The target was a tetratricopeptide repeat protein from Nostoc, or possibly one domain of it: MAIRLTDTPKVPTLTAEDFFNQGLDKQKKGDLQGAITAYTEAIRLNPNFAPAYYNRGVVRTELGDKKGAITDLQQAADIFKQQGKIEDYQKALEIINQLQK

The starting binder was a nanobody, numbered sequentially along its chain: EVQLVESGGGLVQTGGSLRLSCTASGSISSFLNMGWYRQVPGTQYELVAGIIVASYKIYEDSVKGRFTISRDNAKNTLYLQMNSLKPEDTGMYYCAGLDLRLFKTSWGQGTQVTVSS

All structures and outcomes described here were predicted by computer, and none was measured.

The first design carried F103→L in the binder's CDR3, where the phenylalanine lay against the target's T61. I'd call this swap neutral for predicted binding, so the starting sequence remained the reference, the best design so far. Leucine only grazed the target's T61 and E62, which suggested that a smaller nonpolar side chain could stand in for the ring.

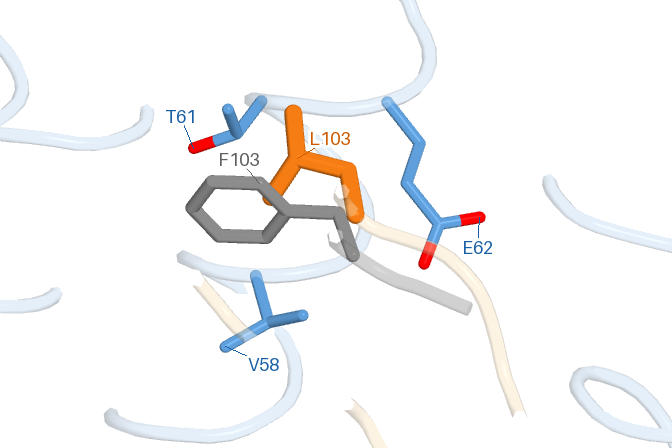
F103→L near the target's V58, T61 and E62, with the old side chain in gray, the new one in orange and target residues in blue. In every panel, a dashed line is a polar contact in that particular model; the discussion ignores those that don't recur across predictions.

Also in CDR3, L100→I altered a leucine that rested on the target's I95. Placed in the reference, it shifted predicted binding favorably and was carried forward. Isoleucine kept the I95 contact and reached E94 and Q98 on the same helix, perhaps because branching closer to the backbone fitted that surface better.

Other contacts changed too. The binder's Y56 and N73 gained hydrogen bonds to the target's E17 and E87, respectively, and its F103 reached the target's L99. The binder's Q44, I58 and W107 loosened their hold, so the gain may not have been purely local.

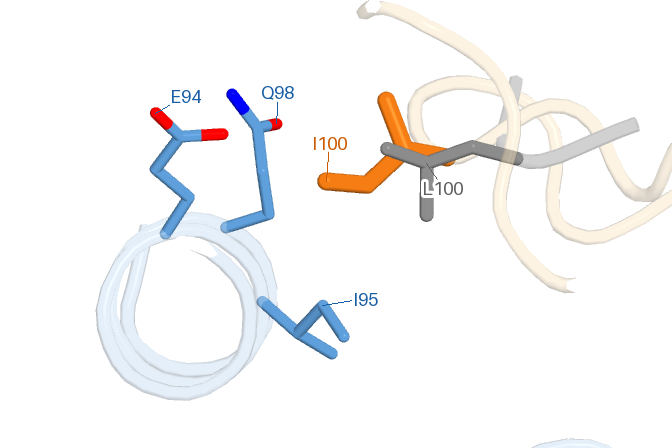
L100→I beside the target's E94, I95 and Q98.

In CDR1, N33→S replaced an asparagine that was hydrogen-bonded to the target's N55. With this variant, binding was expected to stay level with the reference. Serine found no lasting partner, and the binder's Y56 lost its bond to the target's E17. However, the neighboring L32 gained a backbone hydrogen bond to the target's Y54 and traded its side-chain contacts with Y54 and K91 for one with the target's V58, which may have compensated.

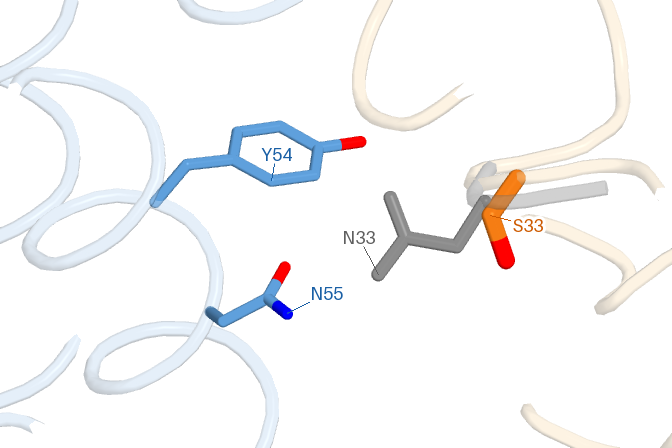
N33→S beside the target's Y54 and N55.

F31→A removed a CDR1 ring that only brushed the target's K91. The predicted verdict on binding was neutral. Alanine made no persistent contact. Elsewhere, the binder's I52 gained the target's P51, while Y56 and I100 lost the target's E17 and E94, respectively. The ring apparently contributed little directly.

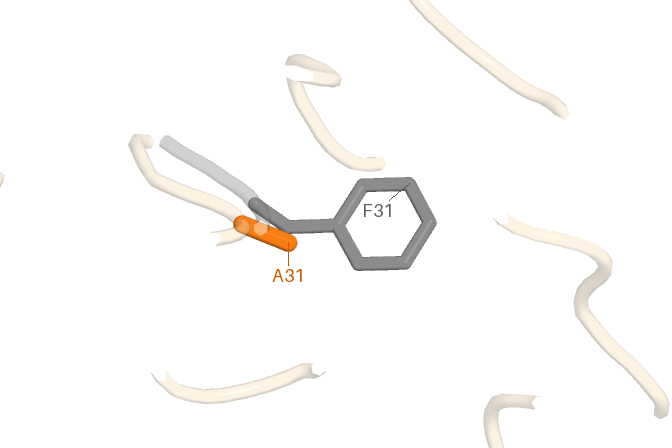
F31→A, with no target residue near enough to be drawn.

In CDR2, I58→T changed an isoleucine in light contact with the target's F20 and L24. The likely effect was that predicted binding became neither stronger nor weaker. Threonine formed a hydrogen bond to the target's N21. It branches at the β-carbon as isoleucine does, and the new bond may only have repaid the cost of taking its hydroxyl out of water.

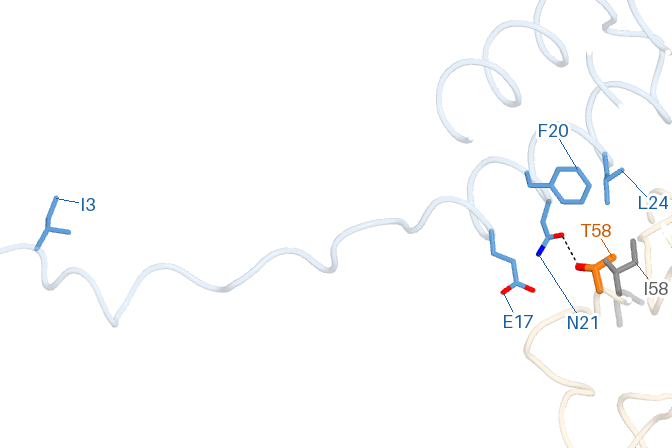
I58→T among the target's E17, F20, N21 and L24.

S29→E put a negative charge on a CDR1 residue whose backbone was hydrogen-bonded to the target's K91. I'd call it a loser for predicted binding. Glutamate kept the backbone bond but formed no salt bridge with the lysine. The contacts did not explain the decline, but they showed that placing opposite charges near each other need not pair them.

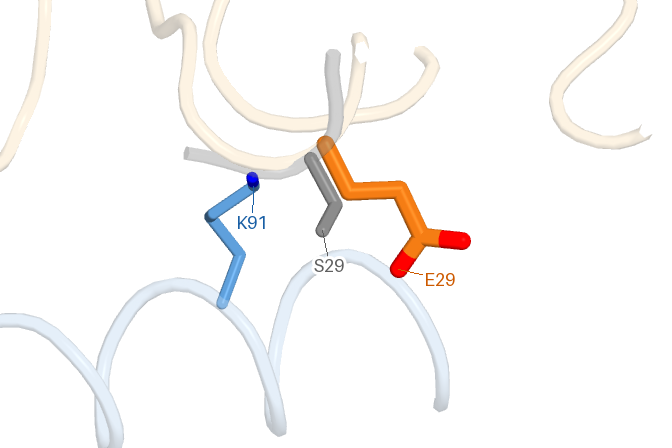
S29→E beside the target's K91.

I58→L substituted an isomer for the CDR2 isoleucine that skimmed the target's F20 and L24. In the reference, it shifted computed binding unfavorably. Leucine settled against the target's E17 and F20, and the binder's Y56 lost its hydrogen bond to E17, although framework residues Q44 and W107 regained the target's K29 and K28, respectively. Branching farther from the backbone may have put bulk where it disturbed the neighboring contacts.

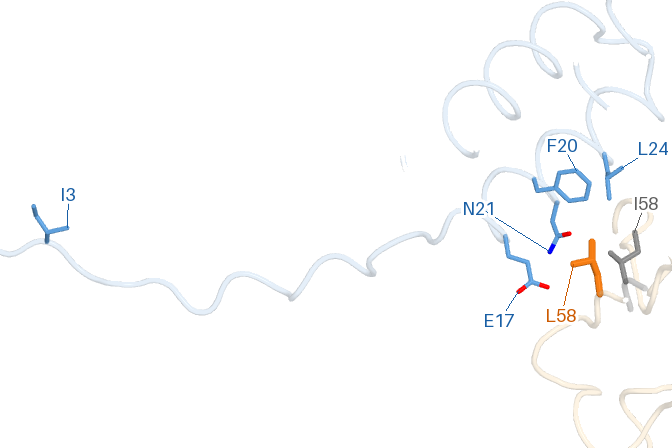
I58→L among the target's E17, F20, N21 and L24.

S29→D placed a shorter acid at the CDR1 position whose backbone bonded to the target's K91. Binding was expected to decrease relative to the reference. The backbone bond again survived without a salt bridge, while the binder's Y56 and N73 lost their hydrogen bonds to the target's E17 and E87. In this setting, the charge seemed to bring nothing to offset those losses.

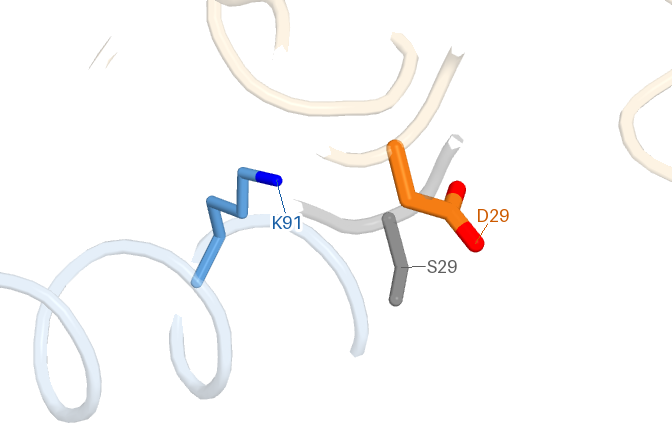
S29→D beside the target's K91.

F103→Q made a CDR3 side chain polar where the ring now touched the target's T61, I95 and L99. The computed verdict was unfavorable. Glutamine kept only a faint contact with T61, and the binder's I100 lost the target's E94. Since leucine had been tolerated earlier, this largely hydrophobic patch probably needed a nonpolar partner more than an aromatic one.

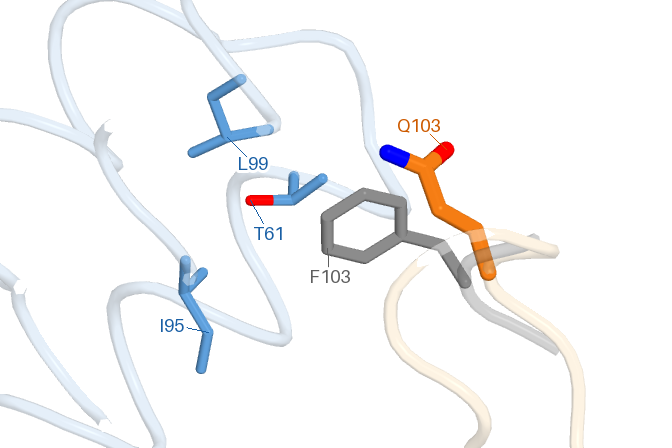
F103→Q near the target's T61, I95 and L99.

Y56→W enlarged a CDR2 tyrosine that lay against the target's F49 and P51 and was hydrogen-bonded to E17. The predicted effect was weaker binding. Tryptophan kept F49 and P51 and reached the target's K85, but it lacked the hydroxyl and made no bond to E17. The binder's N73 also lost the target's E87, while W107 regained the target's K28. The larger ring apparently did not make up for the lost polar contacts.

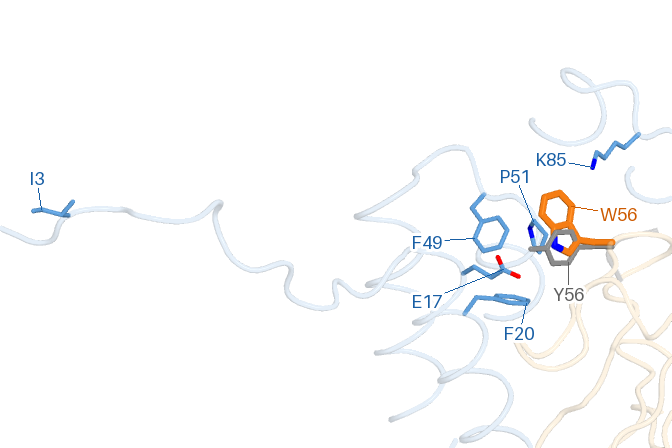
Y56→W among the target's E17, F20, F49, P51 and K85.

I52→L moved the branch point of a CDR2 side chain that sat against the target's F20. I'd call it a heavy loser for predicted binding. The complex could no longer be modelled reliably, so there were no trustworthy new contacts to read. Because the two residues have the same size and similar hydrophobicity, the position may have depended on isoleucine's particular shape.

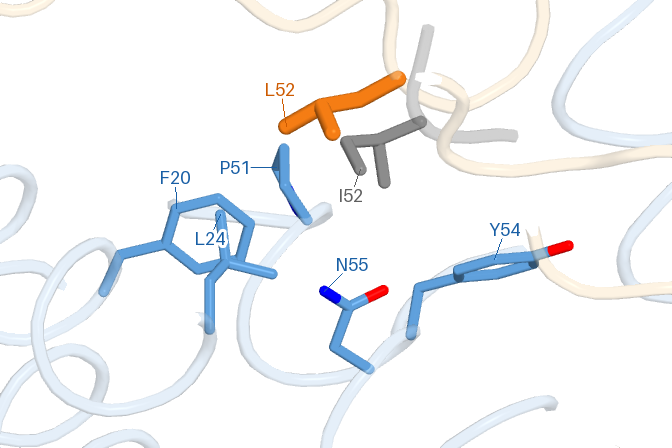
I52→L near the target's F20, L24, P51, Y54 and N55.

V53→A trimmed a CDR2 valine surrounded by the target's Y54, F80, D88 and K91. In the reference, this swap shifted predicted binding favorably by a large margin, and it was carried forward with L100→I. Alanine still touched Y54, F80 and D88 but no longer K91. The binder's L32 gave up its side-chain contacts with the target's Y54 and K91, gaining a backbone hydrogen bond to Y54 and contact with the target's V58.

Valine had probably been too bulky for this recess, and removing two methyl groups may have let the loops seat better. The movement of L32 was unlikely to be the whole explanation, since it had also accompanied N33→S without a benefit.

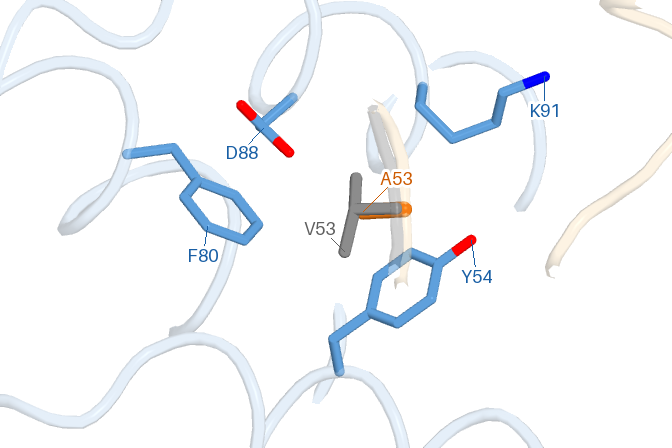
V53→A among the target's Y54, F80, D88 and K91.

I58→V shortened the CDR2 isoleucine, which in the new reference rested on the target's L24. Binding was expected to increase, and this design became the reference. Valine kept the L24 contact and added none, so the contacts alone did not account for the gain. Alongside the threonine and leucine results, it suggested a preference for a compact, β-branched side chain, ideally a nonpolar one.

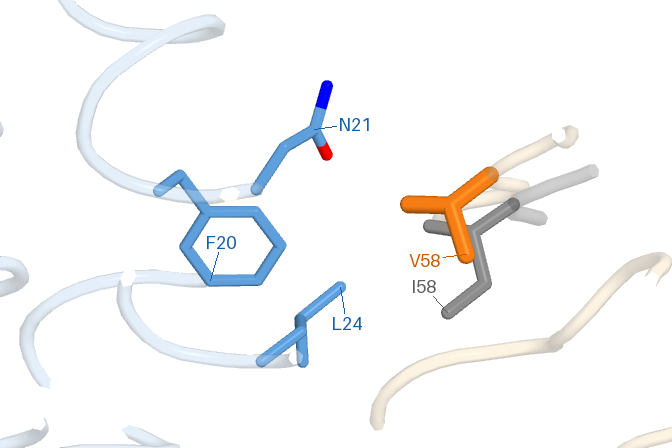
I58→V beside the target's F20, N21 and L24.

S29→D was then tested in this reference, where the CDR1 serine still made its backbone bond to the target's K91. The predicted verdict was neutral, and serine was retained. Aspartate preserved that bond. The binder's framework residue R71 lost a salt bridge to the target's E87 and lay near the like-charged K91, while N73 lost its hydrogen bond to E87. Why the swap cost less than before was unclear, but in neither background had an acid helped.

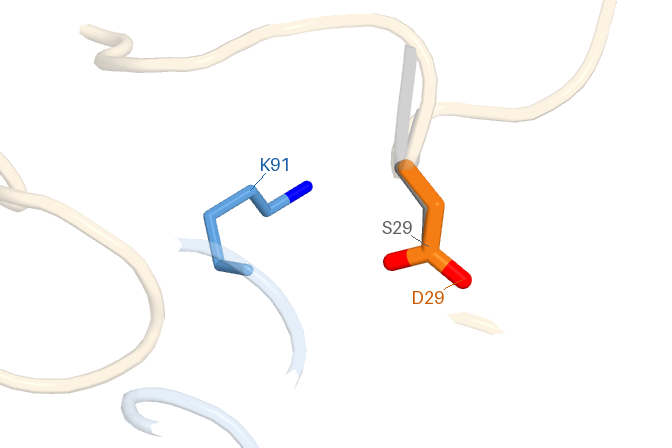
S29→D beside the target's K91.

F31→L changed a CDR1 residue whose backbone was by now hydrogen-bonded to the target's K91. The likely effect was that predicted binding got weaker. Leucine lost that bond and only grazed the lysine. The binder's L32 shifted back toward K91, losing its bond to the target's Y54 and its contact with the target's V58, and the salt bridge from the binder's R71 to E87 disappeared. Alanine had been tolerated in an earlier reference, so leucine probably disturbed the loop's conformation more than it removed a needed ring contact.

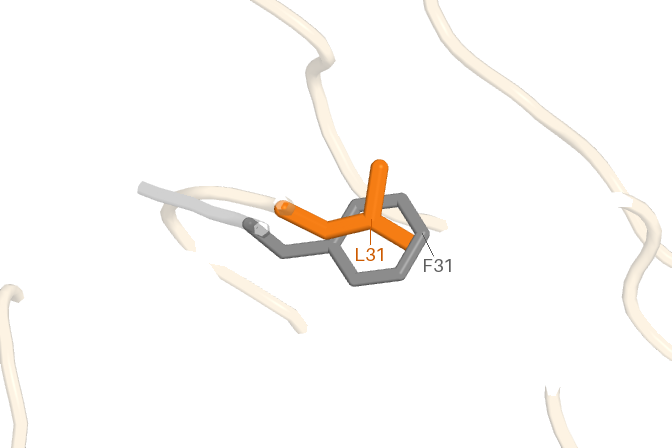
F31→L, with no target residue near enough to be drawn.

D99→S removed a charge from a CDR3 residue that had no regular partner on the target. I'd call it neutral for predicted binding, and it was not kept. Serine likewise stayed clear of the target. The binder's R71 came near the target's K91, another positive charge, at no evident cost. Position 99 seemed to have little part in recognition.

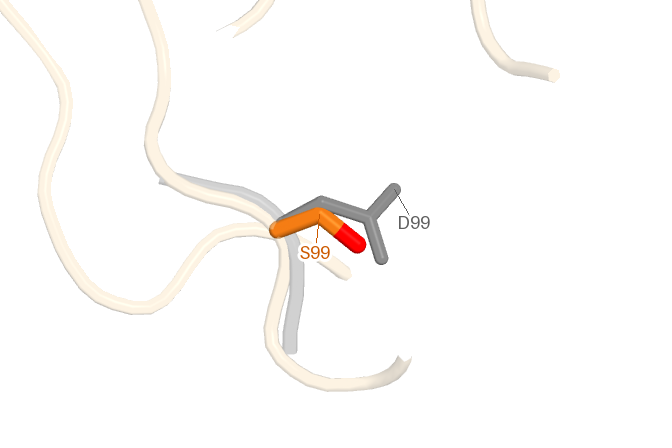
D99→S, with no target residue near enough to be drawn.

A53→I added bulk where the CDR2 alanine nestled against the target's Y54, F80 and D88. In the reference, it shifted predicted binding sharply for the worse. Isoleucine kept those contacts and extended to the target's K91 and A92. However, the binder's F31 and L32 lost their backbone hydrogen bonds to the target's K91 and Y54, and L32 left the target's V58. As with valine, the larger side chain probably propped the surfaces apart, touching more of the target itself at the expense of CDR1.

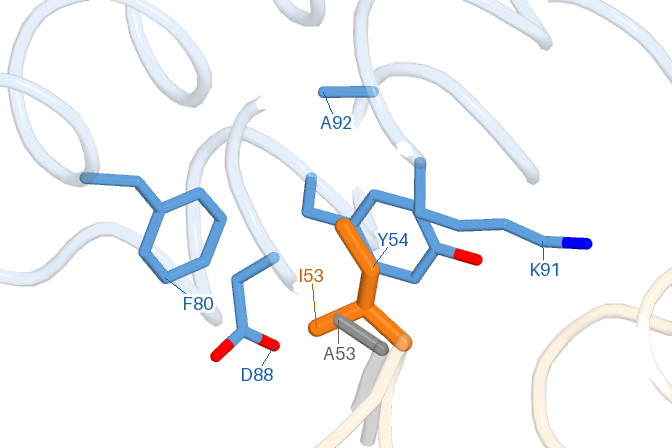
A53→I among the target's Y54, F80, D88, K91 and A92.

The best design overall combined L100→I + V53→A + I58→V. Its interface was modelled with confidence, and it was predicted to bind far better than the starting nanobody.

Its sequence was: EVQLVESGGGLVQTGGSLRLSCTASGSISSFLNMGWYRQVPGTQYELVAGIIAASYKVYEDSVKGRFTISRDNAKNTLYLQMNSLKPEDTGMYYCAGLDIRLFKTSWGQGTQVTVSS

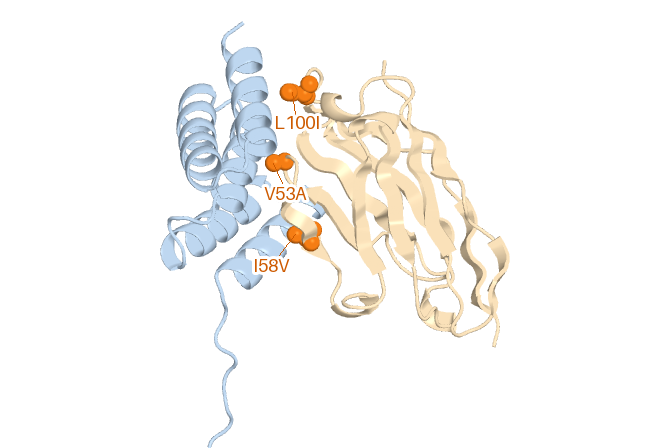
The final complex, with the target in pale blue, the binder in pale orange and the side chains that differ from the start as orange spheres.

Against this target, the predictions favored a close fit over added bulk, above all in the binder's CDR2. They preferred a small alanine at position 53 against the target's Y54, F80 and D88, isoleucine at 52 against F20, and a compact valine at 58 against L24. Tyrosine at 56, lying on the target's F49 and P51, fared better than tryptophan. The binder's A54 and S55 were hydrogen-bonded to the target's D88, and its R71 and N73 to E87, though none of these positions was varied.

In CDR3, the predictions favored isoleucine at 100 and a nonpolar side chain at 103, together covering the target's surface around T61, E94, I95 and L99. CDR1 contributed largely through its backbone, with S29 and F31 bonded to the target's K91 and L32 to Y54. The binder's positions 33 and 99 tolerated serine. The changes to avoid, by these predictions, were bulk at 53, leucine at 31, 52 or 58, tryptophan at 56, polar glutamine at 103, and an acid at 29, which was neutral at best despite the nearby lysine.